# A minibinder against a bacterial nucleoside phosphorylase

The target was a bacterial pyrimidine/purine nucleoside phosphorylase, possibly one domain of it: MIAVNEYFGGSVMSLGYTTAAGKSSVGVINEGEFEFGTSQHETMTLVEGQLEVLLPEAEAWQTYGPGEAFEVPAGASFQVKATAPVAYLCQYR

The starting design was a 67-residue minibinder: SLEEDRRAMRARLQELRELVNAEALDYDEFDEAVREIQSRFGETFQKEVNRALRPIRKRFVELAAAQ

Co-folded model of the target and the binder:
Amino acid sequence: MIAVNEYFGGSVMSLGYTTAAGKSSVGVINEGEFEFGTSQHETMTLVEGQLEVLLPEAEAWQTYGPGEAFEVPAGASFQVKATAPVAYLCQYR
Amino acid sequence: SLEEDRRAMRARLQELRELVNAEALDYDEFDEAVREIQSRFGETFQKEVNRALRPIRKRFVELAAAQ
């Protein structure tokens, strides 16, 4: 079953689905600044656009573009900044 | 009003805290509750919501990992 997930009043939207390897989602982060939390370990891969990310316990923001990925452990939070819409794949493994 | 909204936000956060402590939520239910709170209150009360959610999320993961 494909789920529609709404975050931050529609500023971030995703479609969630399950594969043989586990749960995944694909989504769009609109222009803005947001904090996400994780209930499970996540690998996030950028598909389109540029995203500034402040990972758990990181001292500096890092910029990720298409084809680049980062991981966040379960039970953590990370911050993002987008100056234009960004598309991503998130894998919960 | 803004004050009424803040009270509703804090009440919903406390309700989530209680549900987590009671181990009443699976992963999907917890994630949906967090999304609801962030969608309803996150634009107006972003800092307070995020500050409150961090320990709640850690507690949820702790309890889910206990075996």

The binder laid its second helix across the target's strands and loops. The site included target residues N5 to G9, K23, the stretch from E33 to Q40, and A74 to S77. Nothing was measured in the lab, and every structure and outcome here was computed.

Each round introduced mutations, all in helix 2, into the parent sequence, meaning the best design so far. Only a variant predicted to be better replaced it.

## The middle of helix 2

Round 1 tested Q38R. Binder Q38 packed against target F8 and hydrogen-bonded to the backbone of target E35. With this mutation, the parent sequence was predicted to remain by far the better binder. The variant could not be placed reliably on the target. A long, charged side chain may have been a poor fit beside the aromatic ring of F8.

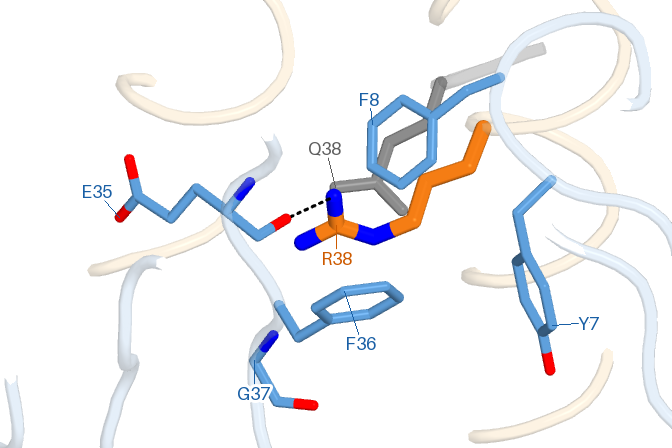
Q38R near target Y7, F8 and E35, with the old side chain gray, the new one orange and target residues blue. Each close-up shows one of several predicted models, with close polar atoms joined by dashes; only those that persist from model to model count as bonds in the text.

Round 2 tried F45S, at a binder position with no steady target contact. Compared with the parent sequence, it was predicted to preserve affinity and was not kept. Serine made no steady contact either, so this position probably contributed little to the interface.

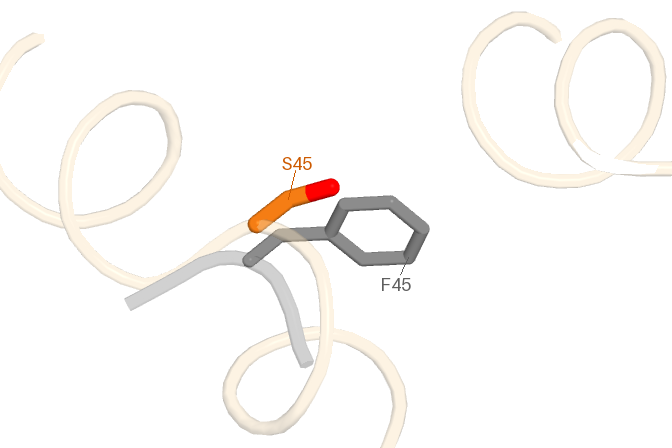
F45S, with no target residue close enough to be drawn.

Round 3 combined R35K and F60L. Binder R35 hydrogen-bonded to target N5 and packed on N5 and Y7, while binder F60 rested on target S39. The variant's affinity was estimated to be lower than that of the parent sequence, and its binding position was uncertain. Lysine keeps the charge but lacks arginine's flat guanidinium group, which may have mattered, although F60L could also have contributed.

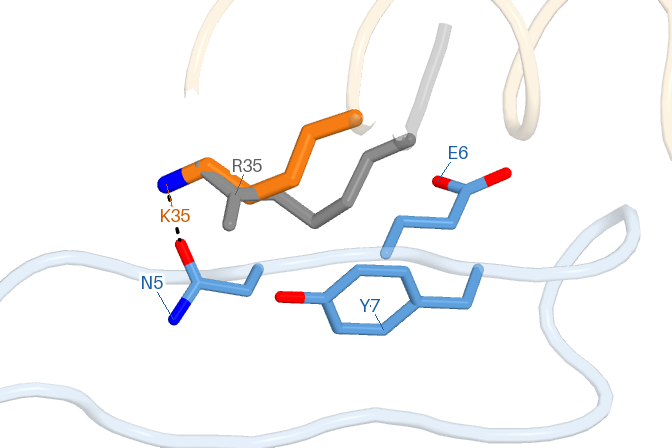
R35K beside target N5, E6 and Y7.

In round 4, Q38H replaced the glutamine that touched target F8 and the E35 backbone. The mutation compromised predicted affinity, and no dependable complex emerged. Histidine's rigid, polar ring may have reproduced neither glutamine's hydrogen bond nor its fit against F8.

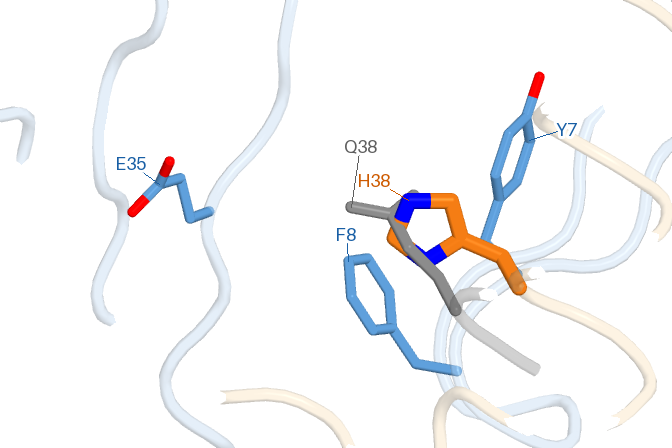
Q38H near target Y7, F8 and E35.

## The contacts at target S39 and K23

Round 5 made D31G, removing a binder side chain that hydrogen-bonded to target S39. With it, predicted affinity fell, and the binder's placement became unclear. Glycine has no side chain to accept that bond and also tends to loosen helices, so either effect could have been responsible.

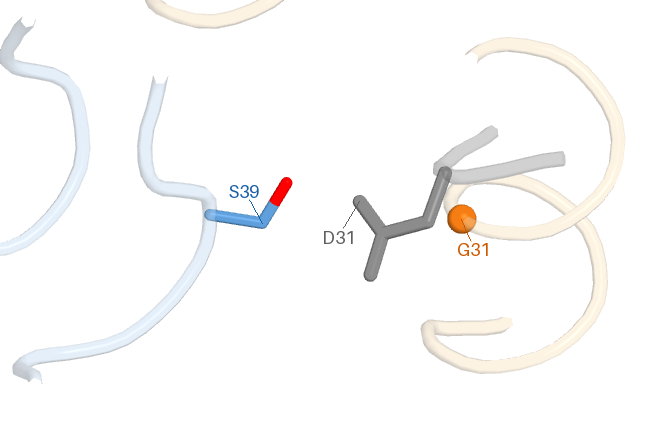
D31G beside target S39.

Round 6 tested F60M, where the binder's phenylalanine packed on target S39. Modelled recognition of the target was about equal to that of the parent sequence, which stayed in place. M60 made no steady contact, and binder Y27, F30 and R57 lost some packing. However, binder Q38 gained a backbone hydrogen bond with target F8, Q46 packed on F8, and binder S39 hydrogen-bonded to target E6. Gains in one region may have offset losses in another.

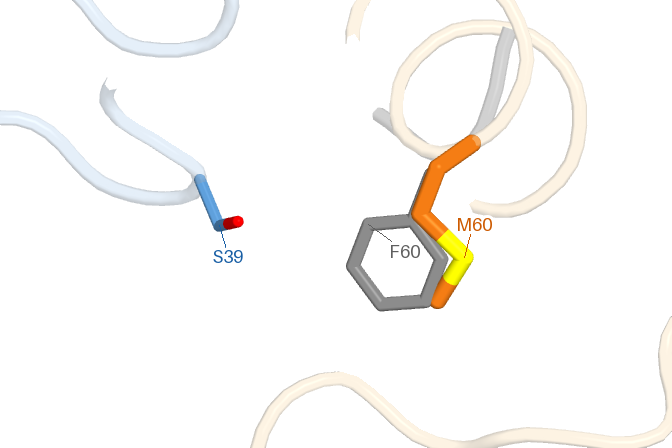
F60M beside target S39.

Round 7 introduced D28W, at the binder aspartate that formed a salt bridge with target K23. The prediction left the parent sequence as much the better binder, and gave no trustworthy arrangement for the variant. Tryptophan both removed the negative charge and added considerable bulk, a likely mismatch opposite a lysine.

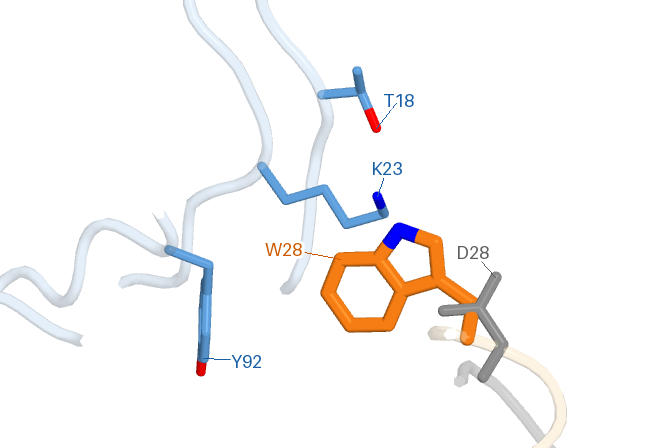
D28W near target T18, K23 and Y92.

## Along target E35 and F8

Round 8 tried R54K, where the binder's arginine formed a salt bridge with target E35. The mutation was predicted to leave affinity about the same and was not carried forward. K54 only grazed target E35 and S77. A positive charge near the glutamate may have been enough, even without a steady salt bridge.

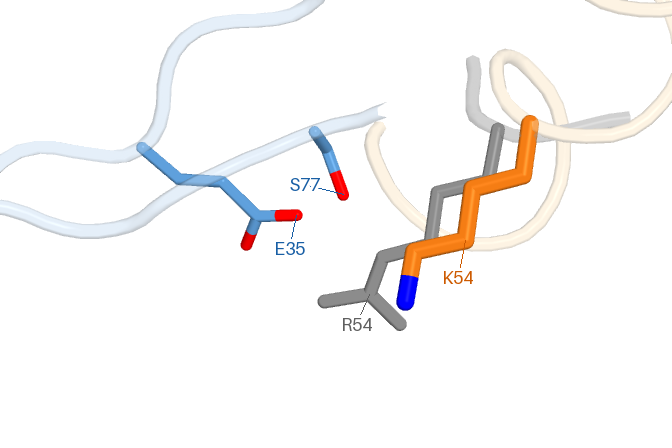
R54K near target E35 and S77.

Round 9 paired R35W with Q46M. Binder R35 contacted target N5 and Y7, whereas Q46 only brushed target E33. Estimated affinity was lower than that of the parent sequence, and the variant had no well-defined binding position. Both losing variants at position 35 lacked the arginine, which suggested that it mattered, but each carried a second mutation.

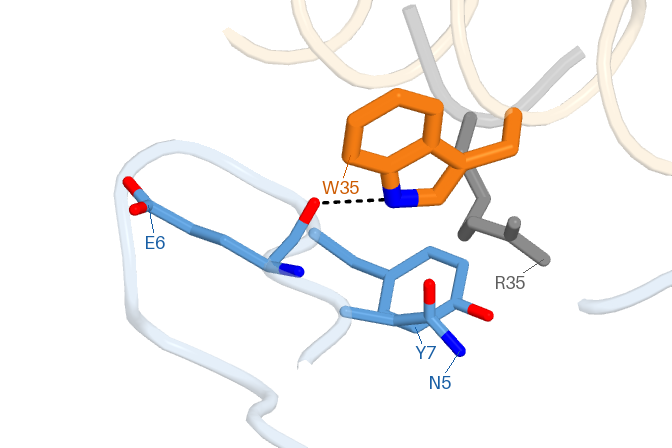
R35W beside target N5, E6 and Y7.

Round 10 made Q38L, again changing the glutamine that packed on target F8 and bonded to the E35 backbone. The mutation greatly boosted predicted affinity, and this variant became the parent sequence. L38 packed on both target Y7 and F8, and its backbone hydrogen-bonded to that of F8. Binder E43 and Q46 also packed on F8, while R35 exchanged its hydrogen bond to target N5 for one to the E6 backbone. Binder R57 lost touch with target G75. The aromatic patch apparently preferred a compact hydrophobic side chain to glutamine, histidine or arginine.

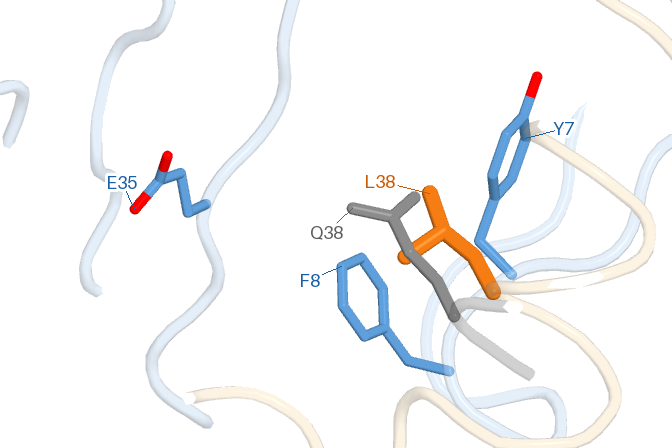
Q38L near target Y7, F8 and E35.

Round 11 combined G42I and Q46V. Binder G42 lay just within reach of target F8, and Q46 now packed on F8 and hydrogen-bonded to the backbone of target E33 and E35. With the pair, predicted affinity fell steeply, and the complex could not be modelled with confidence. Isoleucine may have crowded a tight approach, and valine's side chain cannot form hydrogen bonds. The round did not separate these effects.

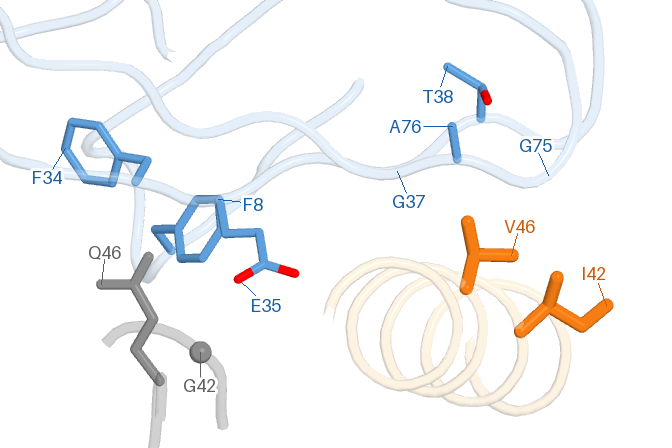
Q46V and G42I, laid onto the earlier design's pose, near target F8, F34 and E35.

## The C-terminal stretch of helix 2

Round 12 tested R57L, where the binder's arginine packed on target G37 and T38. Modelled recognition was far poorer than in the parent sequence. Yet L57 packed on both residues and also reached target S39 and G75, while binder R35 switched from the E6 backbone back to N5. Broader packing therefore did not guarantee a better prediction. This surface offered backbone polar groups, which leucine may have covered without satisfying.

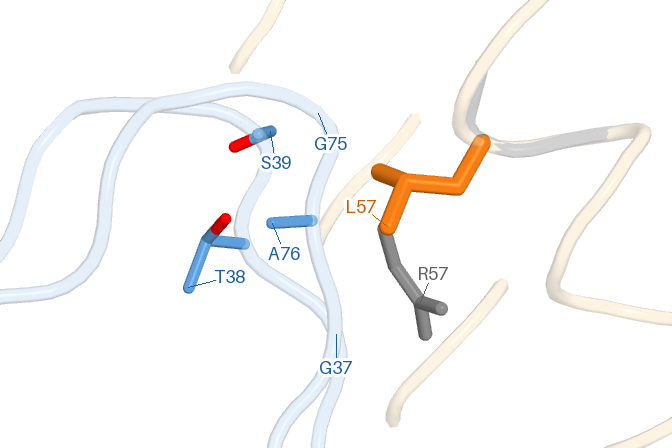
R57L near target G37, T38, S39 and G75.

Round 13 introduced R54H at the salt bridge to target E35. The parent sequence was expected to be the better binder by a wide margin. H54 lost the bridge and made only glancing contact with target G75, and binder R35 again returned to N5. Since lysine had been tolerated, albeit in the starting design, the likely requirement was a long, positive side chain. Histidine is shorter and mostly neutral.

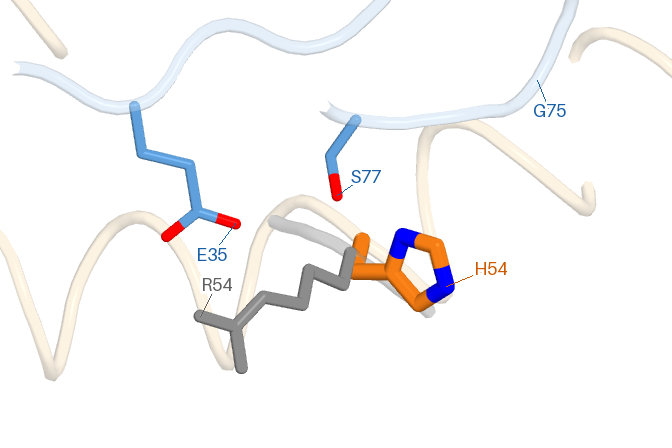
R54H near target E35, G75 and S77.

## Around the target's S39 and F8 loops

Round 14 combined F30Q and S39N. Binder F30 packed on target S39, while the binder's own S39 lightly touched target E6 through G9. Together, the mutations were predicted to reduce affinity sharply. Q30 hydrogen-bonded to target S39, and N39 packed on target E6 and bonded to the G9 backbone. However, binder R35 lost its bond to the E6 backbone, and F60 lost its packing on target S39. The new hydrogen bonds apparently did not compensate, though neither mutation could be blamed alone.

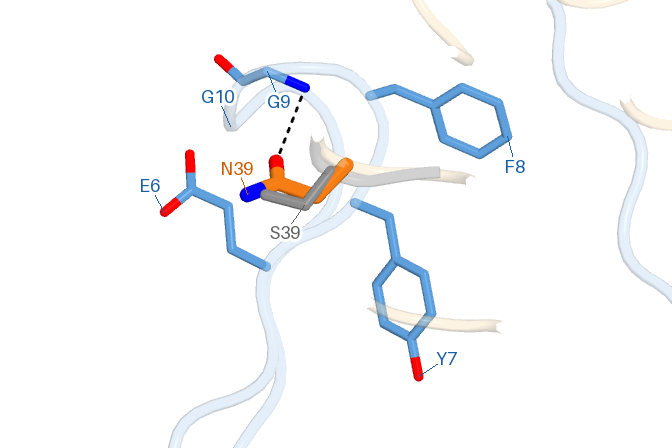
S39N near target E6, Y7, F8 and G9.

Round 15 paired Y27F with R57N. Binder Y27 packed on target S39 and Q40, and R57 on target G37 and T38. The variant's affinity was estimated to be higher than that of the parent sequence, and both mutations were carried forward. F27 kept the tyrosine's contacts, while N57 hydrogen-bonded to the backbone of target T38 and A76. Binder S39 also gained packing and a hydrogen bond with target E6. Asparagine's short amide plausibly satisfied backbone groups that leucine could not, but its contribution was not isolated from that of Y27F.

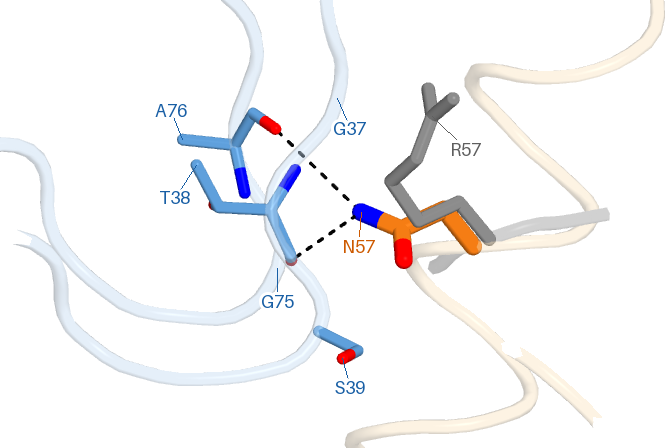
R57N near target G37, T38, G75 and A76.

Round 16 made the reversion L38Q, replacing the leucine that packed on target Y7 and F8 and shared a backbone hydrogen bond with F8. The mutation severely compromised predicted affinity. Q38 kept that bond and the F8 packing, but lost Y7. Binder E43 left F8, Q46 lost its bond to the E35 backbone, and R35 went back to N5. Because the backbone bond to F8 survived, leucine's advantage probably came from its hydrophobic fit and the way it seated the helix.

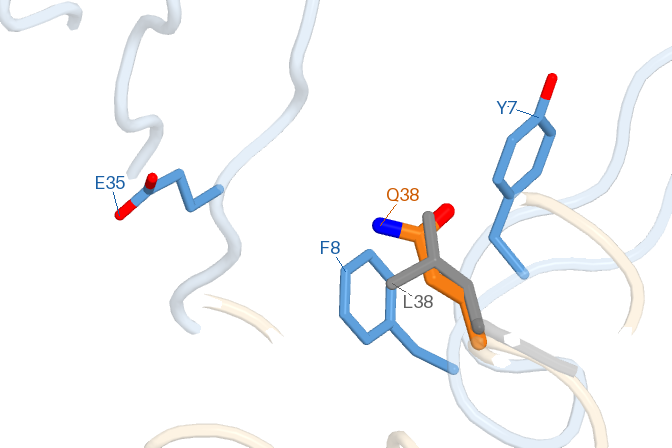
L38Q near target Y7, F8 and E35.

Round 17 combined D28Q and N57Y, changing the binder residues that paired with target K23 and bonded to the T38 and A76 backbone. With these mutations, predicted affinity dropped. Q28 made no steady contact, and Y57 packed on target G37, T38 and G75 without asparagine's hydrogen bonds. Binder R35 and S39 also lost contacts with target E6, as did Q46 with the E35 backbone. Either substitution could have caused the decline, since each removed a specific polar interaction.

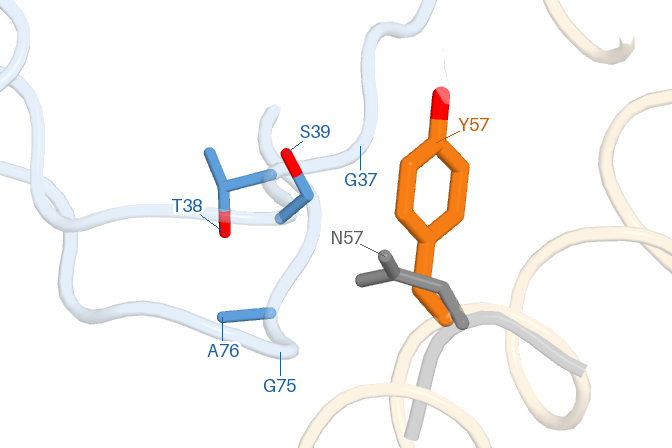
N57Y near target G37, T38, G75 and A76.

Round 18 tried F30H, where the binder's phenylalanine packed on target S39. Modelled recognition was much poorer than in the parent sequence. H30 scarcely reached that serine. Farther along the helix, binder S39 lost its packing and hydrogen bond with target E6, and R35 shifted to N5. Together with the F30Q variant, this suggested that a large nonpolar ring steadied the helix better than a polar side chain.

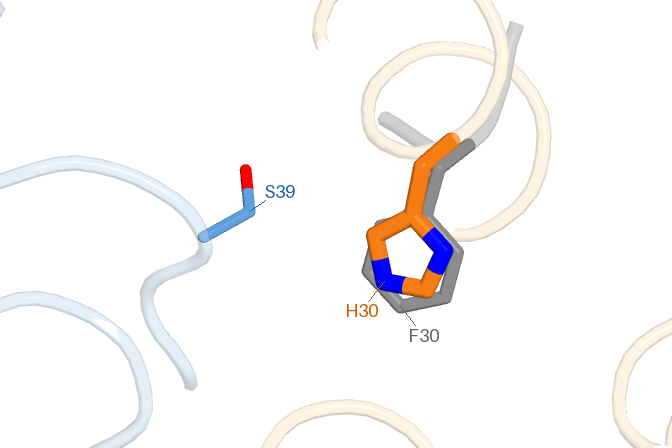
F30H beside target S39.

Round 19 paired D31S with Q46A. Binder D31 hydrogen-bonded to target S39, and Q46 packed on target F8 and bonded to the E33 and E35 backbone. The parent sequence was predicted to bind far better than this variant, whose placement was unresolved. Both shorter side chains may have fallen out of reach of their partners, but their separate costs remained unknown.

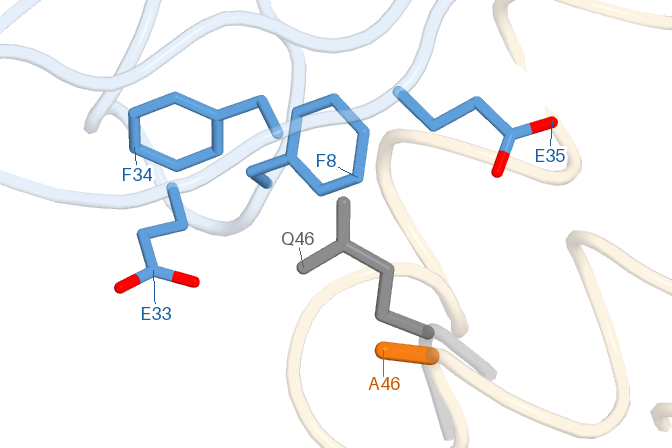
Q46A, laid onto the earlier design's pose, near target F8, E33, F34 and E35.

## The whole interface

The best design came from round 15 and carried Y27F, Q38L and R57N. Its interface was modelled with confidence, and it was predicted to bind far better than the starting design.

Its sequence was: SLEEDRRAMRARLQELRELVNAEALDFDEFDEAVREILSRFGETFQKEVNRALRPINKRFVELAAAQ

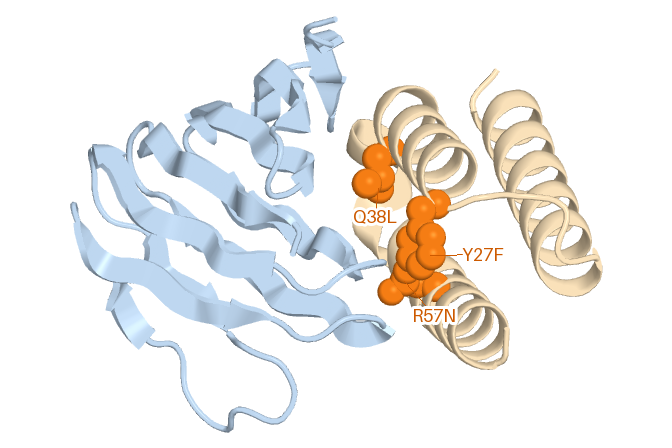
The final complex, with the target pale blue, the binder pale orange and the side chains that differ from the start as orange spheres.

The predictions favored a compact hydrophobic residue at binder position 38, where leucine lay against target Y7 and F8. This was the best-supported preference, tested by both mutation and reversion. They also favored phenylalanine at 30 and an acid at 31 beside target S39, an acid at 28 opposite target K23, and a long positive side chain at 54 near target E35.

Other preferences rested on paired mutations and were less certain. These were phenylalanine at binder position 27, arginine at 35, small residues at 39 and 42, and amides at 46 and 57 to meet the target's backbone. Binder position 45 tolerated serine, and 60 tolerated methionine.

The predictions argued against polar or charged side chains at binder position 38, histidine at 30 or 54, glycine at 31 and tryptophan at 28. Above all, they favored matching each side chain to its surface, with leucine helping against the target's aromatic rings but hurting at position 57, over its polar backbone.